Fitting a Nanobody to the Helix and Strand of a Stress Responsive A/B Barrel Domain

A helix lying beside a β-strand poses a mixed chemical problem. The strand offers backbone groups that need well-aligned partners, while the side chains around it range from small and nonpolar to fully charged. A binder must repay the cost of stripping water from the polar groups while fitting closely over the rest. Such a site occurs on our target, the Stress responsive A/B Barrel Domain from an unclassified Ruminococcus.

The target sequence is: MVRHVIIWDLKDELTAEQKREAAAKIKSGLEALKGVVEGLKEISVVTKILDTSNGSLMLDSVFEDEKALAYYADHPEHVKVKNYVATVVKSRKCVDYKI

The starting design is a 122-residue nanobody: QVQLVESGGGVVQAGGSLRLSCAASGSISDFIMMAWYRQAPGNVRRLVAAIFSSNGSTNYEDSVRGRFTISRDNAENTVSLQMNSLKPEDTAIYYCNVLARDTSRLVDAWSWGQGTQVTVSS

Predicted complex (target, then binder):
Amino acid sequence: MVRHVIIWDLKDELTAEQKREAAAKIKSGLEALKGVVEGLKEISVVTKILDTSNGSLMLDSVFEDEKALAYYADHPEHVKVKNYVATVVKSRKCVDYKI
Amino acid sequence: QVQLVESGGGVVQAGGSLRLSCAASGSISDFIMMAWYRQAPGNVRRLVAAIFSSNGSTNYEDSVRGRFTISRDNAENTVSLQMNSLKPEDTAIYYCNVLARDTSRLVDAWSWGQGTQVTVSS
């Protein structure tokens, strides 16, 4: 299995309320992909983070294998969420590894 | 820094064609996704077409499928949008968007162009 972890930074110009709304939309959009995207085993978006954090929110997901992760990357339902992400996020860091 | 330069916008009659181009430069090691968005007056910015670097797959908004073609030139770090059979409802500001690995900041970053106006007259 493969674990796929992303930490995003939201755009600086968003207000605190806009950041909460953006995080909630990303969370709901990505978590809804469970049972839709073949080979996606687990998916969770952490949006309620402690003040010691320097990232904005985190995706933690598990895929059957690297092929399933590649299939997810451009899956039409995932792309709809990525289109929204592009409007609210400035950058990301990604860690993928075998488990 | 990643810089995007858009070109190819303009005024065209309904049924006509335009080709948009976007050249990317800067501290880039890999493109992950390249896309065109558009924004009509009073509306939010919406995806028109995207192309993914991993396998070259494409995604299109339903209203442009079969009329628009997104393509990428890896050698020149450019993405293009061929727009055929243009309609008045295609009138918008078109924005280039790139998700790329930014080697200067050691992150993946979204970059946007300044926008290019496309006006389709009837």
């Amino acid at each position: 299995m493969v674990r796929h972890v992303i930490i995003w930074d939201l755009k600086d110009e968003l207000t605190a309320e806009q950041k909460r709304e953006a995080a909630a939309k990303i969370k709901s959009g990505l978590e809804a992909l469970k049972g839709v995207v073949e080979g996606l085993k687990e998916i969770s978006v952490v949006t309620k983070i402690l003040d010691t954090s320097n990232g904005s929110l985190m995706l933690d997901s598990v895929f059957e294998d690297e092929k399933a992760l590649a299939y997810y990357a451009d899956h039409p339902e995932h792309v709809k969420v990525k289109n929204y992400v592009a409007t609210v996020v400035k950058s990301r860091k990604c860690v993928d590894y075998k488990i | 820094q990643v810089q995007l330069v858009e070109s190819g916008g303009g005024v065209v009659q309904a049924g006509g064609s335009l080709r948009l181009s976007c050249a990317a430069s800067g501290s880039i090691s890999d493109f992950i996704m390249m896309a065109w968005y558009r924004q009509a007056p009073g509306n939010v910015r919406r995806l028109v077409a995207a192309i993914f670097s991993s396998n070259g797959s494409t995604n299109y908004e339903d209203s442009v499928r079969g009329r628009f073609t997104i393509s990428r030139d890896n050698a020149e770090n450019t993405v293009s949008l061929q727009m055929n059979s243009l309609k008045p409802e295609d009138t918008a500001i078109y924005y280039c968007n790139v998700l790329a690995r930014d080697t200067s900041r050691l992150v993946d970053a979204w970059s946007w162009g300044q926008g290019t106006q496309v006006t389709v007259s009837s």

All structures and outcomes here are computed, so each statement about binding is a prediction from a modeled interface rather than a measurement. Residues are numbered sequentially along each chain, not by an antibody scheme.

At the outset, the binder's CDR3 runs along the target's strand from Lys90 to Lys93. Its CDR2 meets the target's helical Asp74 and Val79, and framework residues reach the target's Asn83 and Ala86. Each mutant is built from and compared with the best design so far, called the working design.

We begin with L99I/D108E, both in CDR3. The binder's Leu99 grazes the target's Arg92, while Asp108 lies against that arginine, pairs with its backbone and forms a salt bridge to it. The mutant's predicted grip on the target loosens greatly, and no reliable bound structure emerges. Glutamate keeps the charge but adds a methylene, which may misplace the carboxylate, though the newly β-branched residue 99 could also contribute.

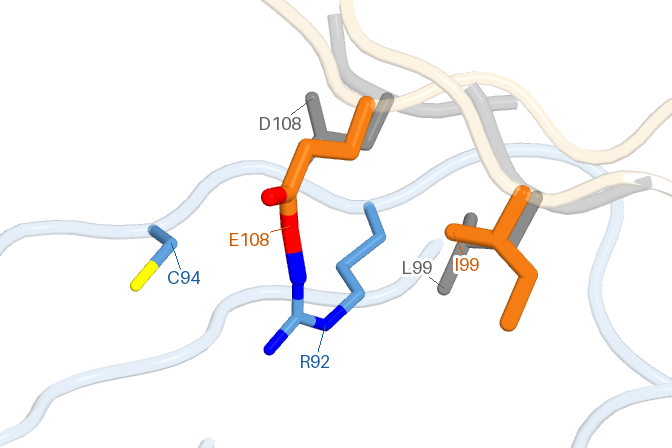
L99I/D108E near the target's Arg92 and Cys94, with old side chains in gray, new ones in orange and target residues in blue. These views use one predicted model apiece and draw its polar contacts as dashes; the text goes by what most predictions agree on, which may be fewer bonds.

S57M/W110F alters both ends of the site. Ser57 in CDR2 hydrogen-bonds to the target's Asp74. Trp110 in CDR3 covers the target's Trp8, Val85, Ala86 and Val89 through Arg92, and pairs with the backbone of Lys90. Together the mutations lower predicted affinity, leaving the binding geometry uncertain. Each removes a side-chain hydrogen-bond donor, and either the longer methionine or the smaller ring might fit poorly.

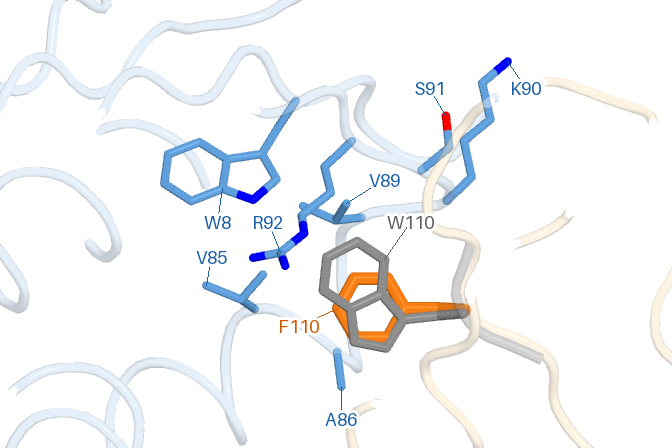
W110F among the target's Trp8, Val85, Ala86 and Val89 through Arg92.

In I32V/L106V/D108E, the salt-bridging Asp108 changes along with Ile32 in CDR1, which brushes the target's Arg92, and Leu106 in CDR3, whose backbone hydrogen-bonds to the target's Lys93. Following these mutations, computed binding is sharply reduced, and the complex cannot be modeled with confidence. Glutamate at 108 again accompanies a large loss, but again it has company.

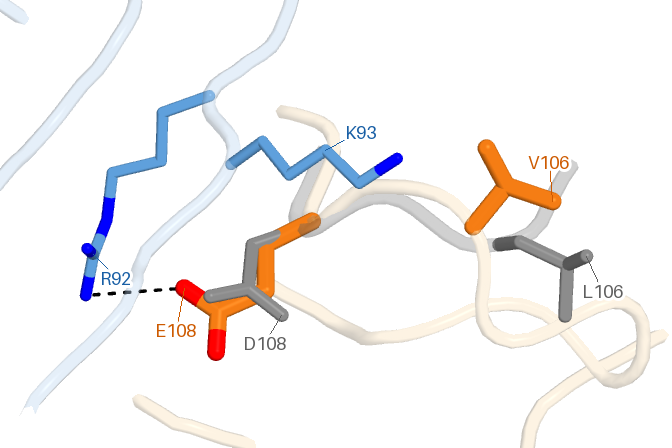
L106V and D108E beside the target's Arg92 and Lys93.

I32A/A109Q replaces two marginal contacts: Ile32 with the target's Arg92, and Ala109 in CDR3 with the target's Lys90 and Ser91. The modeled interaction loses much of its strength, and no dependable arrangement is found. Such light contacts hardly explain this. Ile32 may support the binder's own loops, or a long polar glutamine may disturb the paired strand.

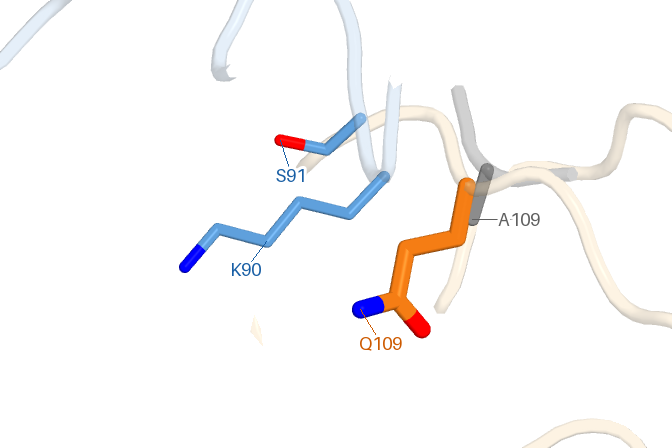
A109Q next to the target's Lys90 and Ser91.

L106V/D108E revisits the residues facing the target's Lys93 and Arg92, this time leaving Ile32 alone. Should this pair be introduced, recognition is expected to deteriorate severely, again without a trustworthy pose. I32V is therefore unnecessary for the earlier loss. Suspicion falls on the longer acid at 108, although valine at 106 is not cleared.

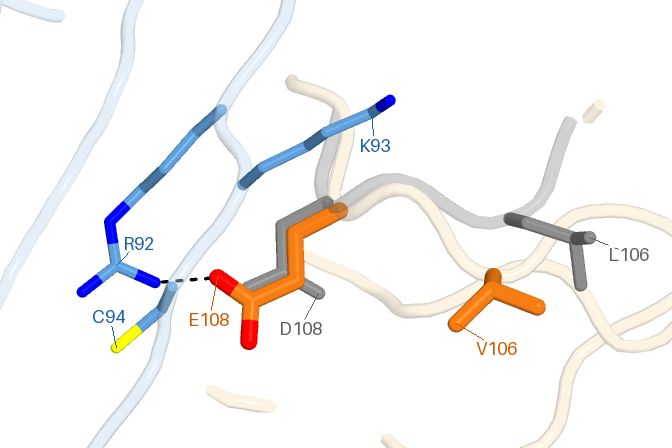
L106V/D108E with the target's Arg92, Lys93 and Cys94.

N55L/V107T/D108Y changes Asn55 in CDR2, which hydrogen-bonds to the target's Asp74; Val107 in CDR3, which rests against the target's Ser91 and Lys93; and Asp108, the partner of Arg92. Next to the working design, this mutant is predicted to bind far worse, and its placement is unresolved. Leucine cannot donate a hydrogen bond from its side chain and tyrosine cannot form the salt bridge, so both charged target residues probably lose a partner.

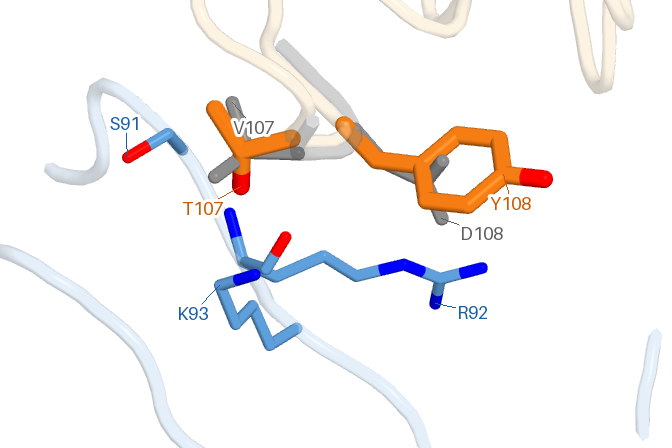
V107T and D108Y laid onto the earlier design's pose, by the target's Ser91, Arg92 and Lys93.

A109V/W110Y changes neighbors in CDR3: the alanine skimming the target's Lys90 and Ser91, and the tryptophan spread between the target's helix and strand. The predicted grip tightens, and this mutant becomes the working design. Val109 keeps the light contacts. Tyr110 retains the backbone pairing with Lys90 and lies against Ala86 and Val89 through Ser91, a smaller footprint than tryptophan's. The binder's Trp112 gains contact with the target's Thr87, while Val107 leaves Ser91. These contacts do not readily explain the gain. Valine's preference for strands may steady the loop, or tyrosine may seat more easily.

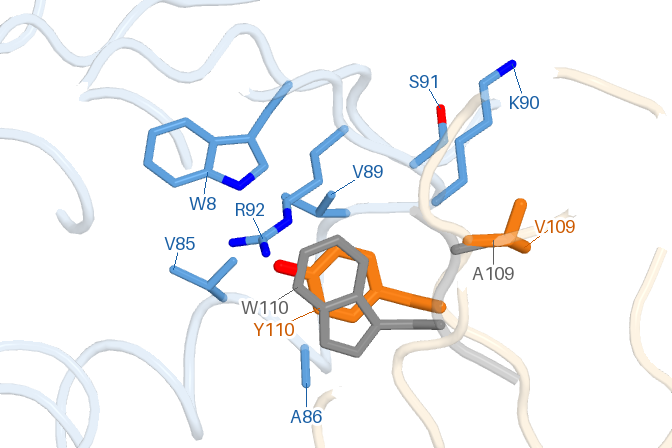
A109V/W110Y with the target's Trp8, Val85, Ala86 and Val89 through Arg92.

L106F/V107I/Y110R replaces the new tyrosine together with the two residues contacting the target's Lys93. The combination lowers computed affinity drastically and yields no convincing complex. Arginine is a plausible culprit, since it puts a flexible cation over the target's nonpolar Ala86 and Val89, in a region already rich in positive charge.

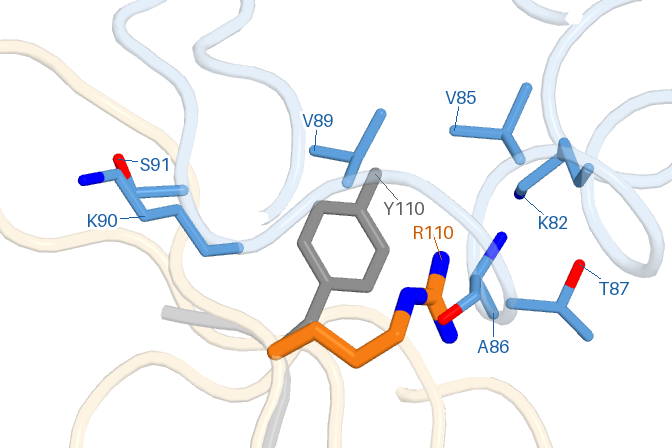
Y110R laid onto the earlier design's pose, near the target's Lys82, Ala86, Val89 and Lys90.

L99K/L106M/Y110K changes Leu99, now resting against the target's Arg92, along with Leu106 at the target's Lys93 and Tyr110 between helix and strand. Following these mutations, predicted binding is greatly reduced, with no settled orientation. Two added lysines facing a basic strand suggest repulsion, compounded by loss of the aromatic ring.

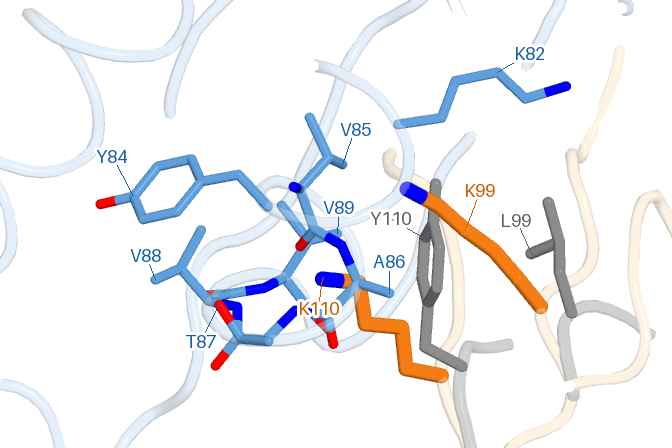
L99K and Y110K laid onto the earlier design's pose, with the target's Lys82 and Tyr84 through Val89.

N55F/Y110R replaces the asparagine bonded to the target's Asp74 and the tyrosine covering the target's Ala86 and Val89. The modeled interaction loses strength heavily, and the binder cannot be placed reliably. This adds to the case against a cation at 110, although phenylalanine also deprives Asp74 of a donor.

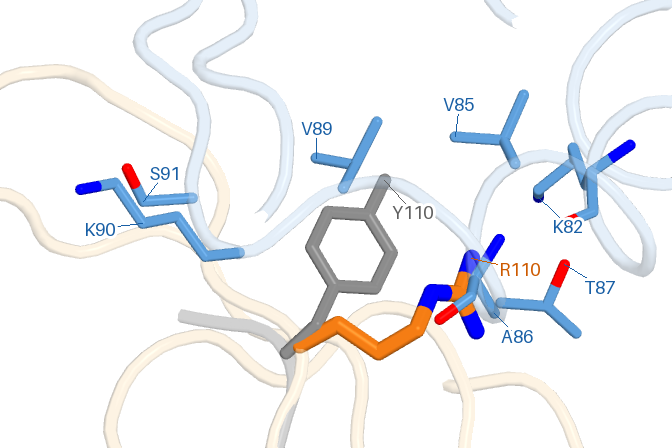
Y110R laid onto the earlier design's pose, with the target's Val85 through Thr87 and Val89 through Ser91.

S57A removes only the hydroxyl that hydrogen-bonds to the target's Asp74. With this mutation, recognition is expected to continue essentially unaltered, and the working design stands. Ala57 still lies against Asp74. The lost bond apparently earns little, perhaps because water can replace it and the binder's Asn55 remains nearby.

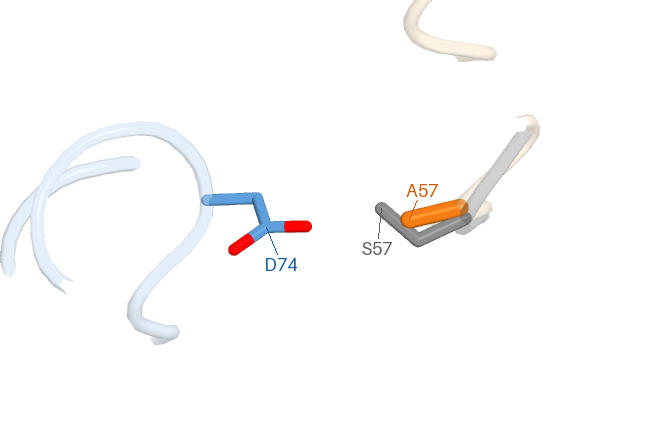
S57A beside the target's Asp74.

L99V/L106F changes the leucine against the target's Arg92 and the leucine whose backbone bonds to the target's Lys93. Next to the working design, the mutant is predicted to bind about equally well, and it is not kept. Val99 has no steady contact, and Phe106 only grazes Lys93. The binder's Tyr110 gains contact with Arg92, but its Arg101 approaches that like charge, and Trp112 loses a hydrogen bond to the target's Ala86 backbone. Neither leucine seems essential, which makes L106F a less likely cause of the loss in L106F/V107I/Y110R.

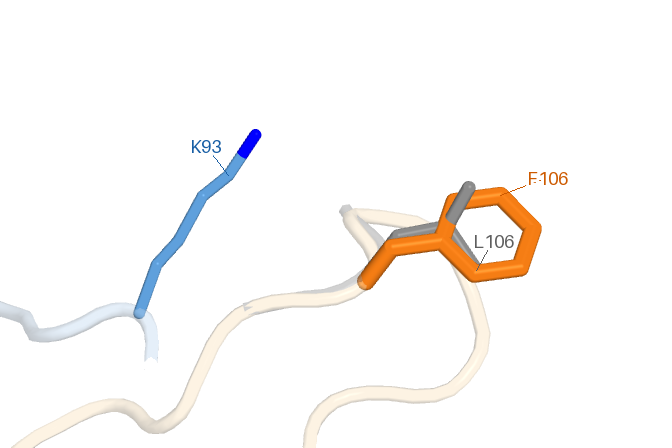
L106F beside the target's Lys93.

N55S shortens the other CDR2 residue that hydrogen-bonds to the target's Asp74. The computed grip tightens, and the mutant becomes the working design. Ser55 keeps the bond, so the list of contacts offers no explanation. A shorter donor with fewer rotatable bonds may simply meet the carboxylate at lower cost.

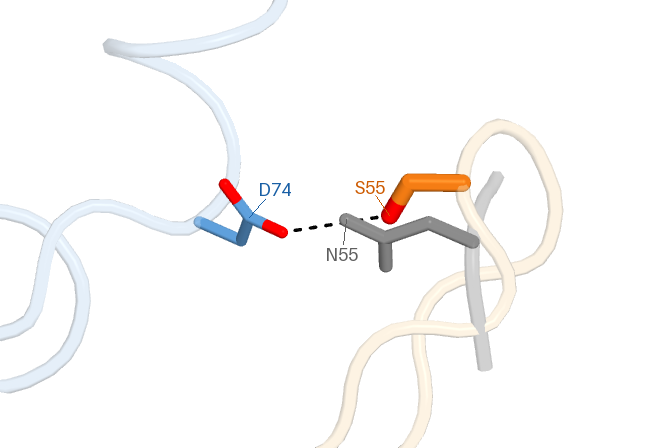
N55S beside the target's Asp74.

N97F/D108E/Y110T combines a mutation at the base of CDR3, where Asn97 brushes the target's Ala86, with replacements of the aspartate paired to the target's Arg92 and the tyrosine paired to Lys90. It lowers predicted affinity steeply, leaving no credible pose. Threonine is probably too small to cover the tyrosine's surface, and the other mutations may add to the damage.

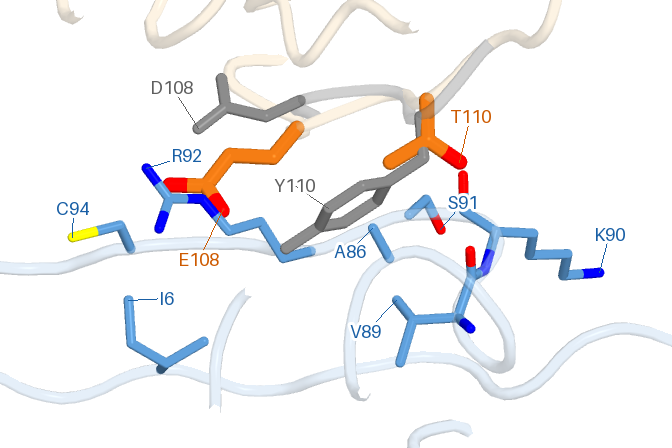
D108E and Y110T laid onto the earlier design's pose, with the target's Ala86, Val89 through Arg92 and Cys94.

S57A now returns with serine at 55, again removing a hydroxyl directed at the target's Asp74. Following the mutation, modeled binding is practically unaltered, and Ser57 is retained. Alanine once more rests against the aspartate, so this hydroxyl appears dispensable in both backgrounds.

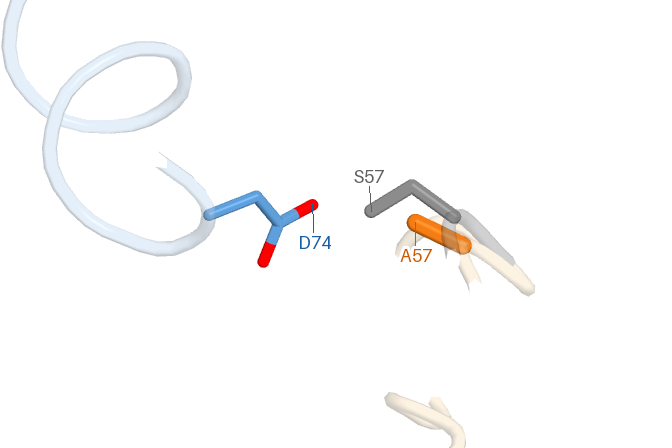
S57A and the target's Asp74.

S57L/V109G/Y110A enlarges the serine at the target's Asp74 and trims the valine and tyrosine along the target's Lys90 and Ser91. The predicted interaction loses a great deal of strength, and no well-defined complex forms in the model. Alanine likely leaves the ring's surface uncovered, glycine may slacken the strand, and leucine may crowd the aspartate.

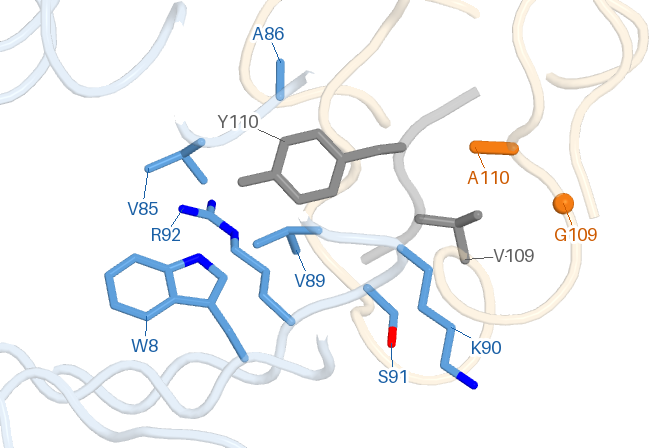
V109G and Y110A laid onto the earlier design's pose, with the target's Trp8, Val85, Ala86 and Val89 through Arg92.

I32F/F52N/V107I involves all three CDRs. Ile32 grazes the target's Arg92, Phe52 lies against the target's Asp74, Val79 and Lys82, and Val107 contacts the target's Lys93. With these mutations, recognition is expected to improve, and all three enter the working design. Phe32 and Ile107 keep their predecessors' contacts. Asn52 gives up Val79 and Lys82 but hydrogen-bonds to Asp74, while Ser57 trades its own bond for simple contact. The binder's Tyr110 now touches and hydrogen-bonds to the target's Trp8, although Trp112 loses its bond to Ala86. An amide plausibly suits the carboxylate better than a phenyl ring does, but the credit cannot be divided.

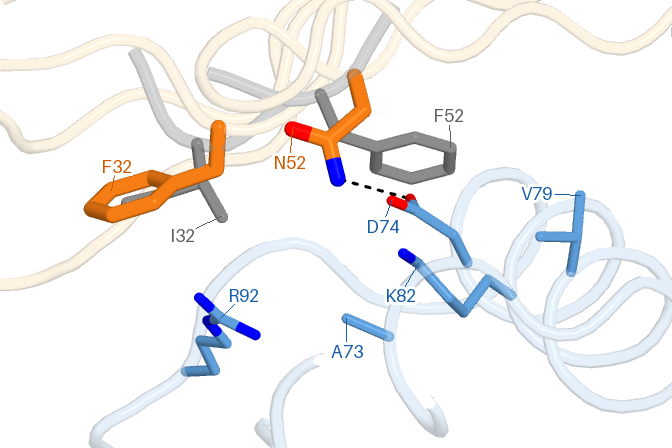
I32F and F52N with the target's Asp74, Val79, Lys82 and Arg92.

F31I/M33N changes CDR1, where Phe31 has no steady target contact and Met33 lies against the target's Lys82. Next to the working design, this mutant is predicted to bind better, and it takes over. Ile31 still makes no steady contact, and Asn33 only brushes Lys82. The binder's Asn59 gains a hydrogen bond to the target's Asn83, while Tyr110 loses contact with Val85. The benefit may be indirect, with smaller side chains letting CDR2 settle against the helix.

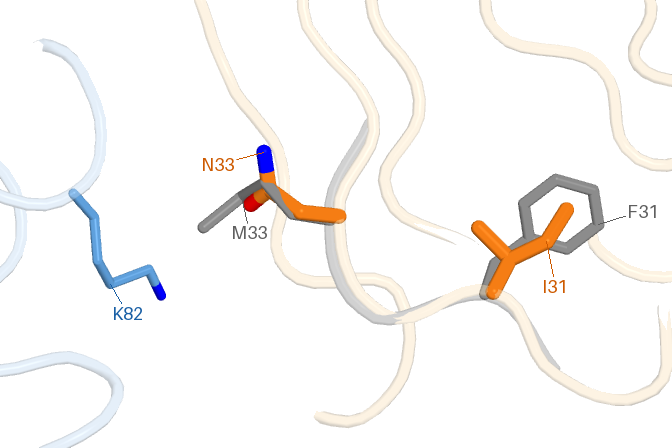
F31I/M33N with the target's Lys82.

N97D turns the amide that brushes the target's Ala86 into an acid of nearly the same shape. The computed grip loosens, and Asn97 stays. Asp97 makes the same slight contact, and the binder's Trp112 even gains contact with Ala86, so contacts do not account for the loss. A charge beside a nonpolar residue may pay for shedding water without finding a partner.

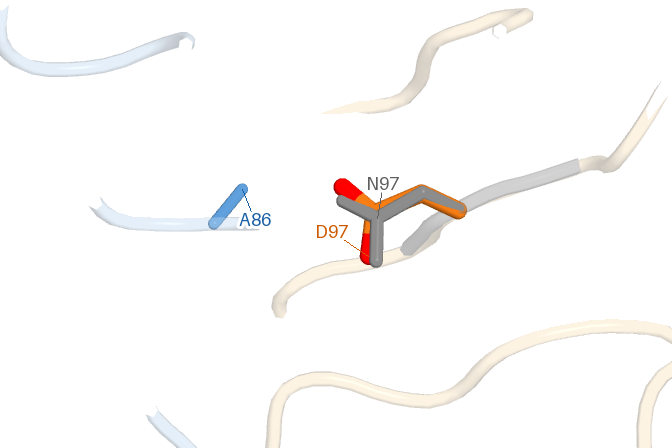
N97D near the target's Ala86.

The best design overall is thus the one reached with F31I/M33N. It carries F31I/I32F/M33N/F52N/N55S/V107I/A109V/W110Y, has a confidently modeled interface, and is predicted to bind far better than the starting nanobody.

Its sequence is: QVQLVESGGGVVQAGGSLRLSCAASGSISDIFNMAWYRQAPGNVRRLVAAINSSSGSTNYEDSVRGRFTISRDNAENTVSLQMNSLKPEDTAIYYCNVLARDTSRLIDVYSWGQGTQVTVSS

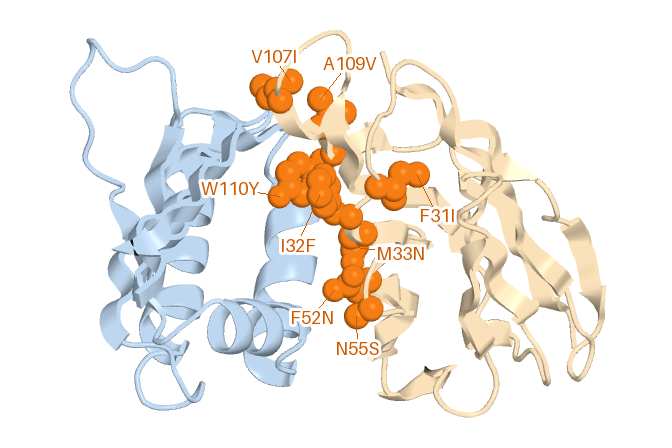
The whole final complex, with the target in pale blue, the binder in pale orange and side chains that differ from the start as orange spheres.

The predictions favor a binder that holds both strand and helix. Along the strand, binder positions 108 and 110 pair with the backbone of the target's Arg92 and Lys90. Position 108 is best left as aspartate, which also forms the salt bridge. Position 110 favors an aromatic ring with a polar group, here tyrosine, covering the target's Ala86 and Val89 and bonding to Trp8. Nonpolar β-branched residues serve at 107 and 109, though neither was changed alone.

On the helical side, the predictions favor compact neutral donors around the target's Asp74: serine at binder position 55 and asparagine at 52, with either serine or alanine at 57. The binder's Asn59, Tyr37 and Leu47 complete the hold on the target's Val79, Asn83 and Thr87.

The predictions disfavor an acid at binder position 97. They also weigh against glutamate or tyrosine at 108, basic or small residues at 110, and large nonpolar residues at 55 or 57, though these warnings all come from combined mutations. Charge appears useful on this target where it has a well-placed partner, as Asp108 does in the target's Arg92.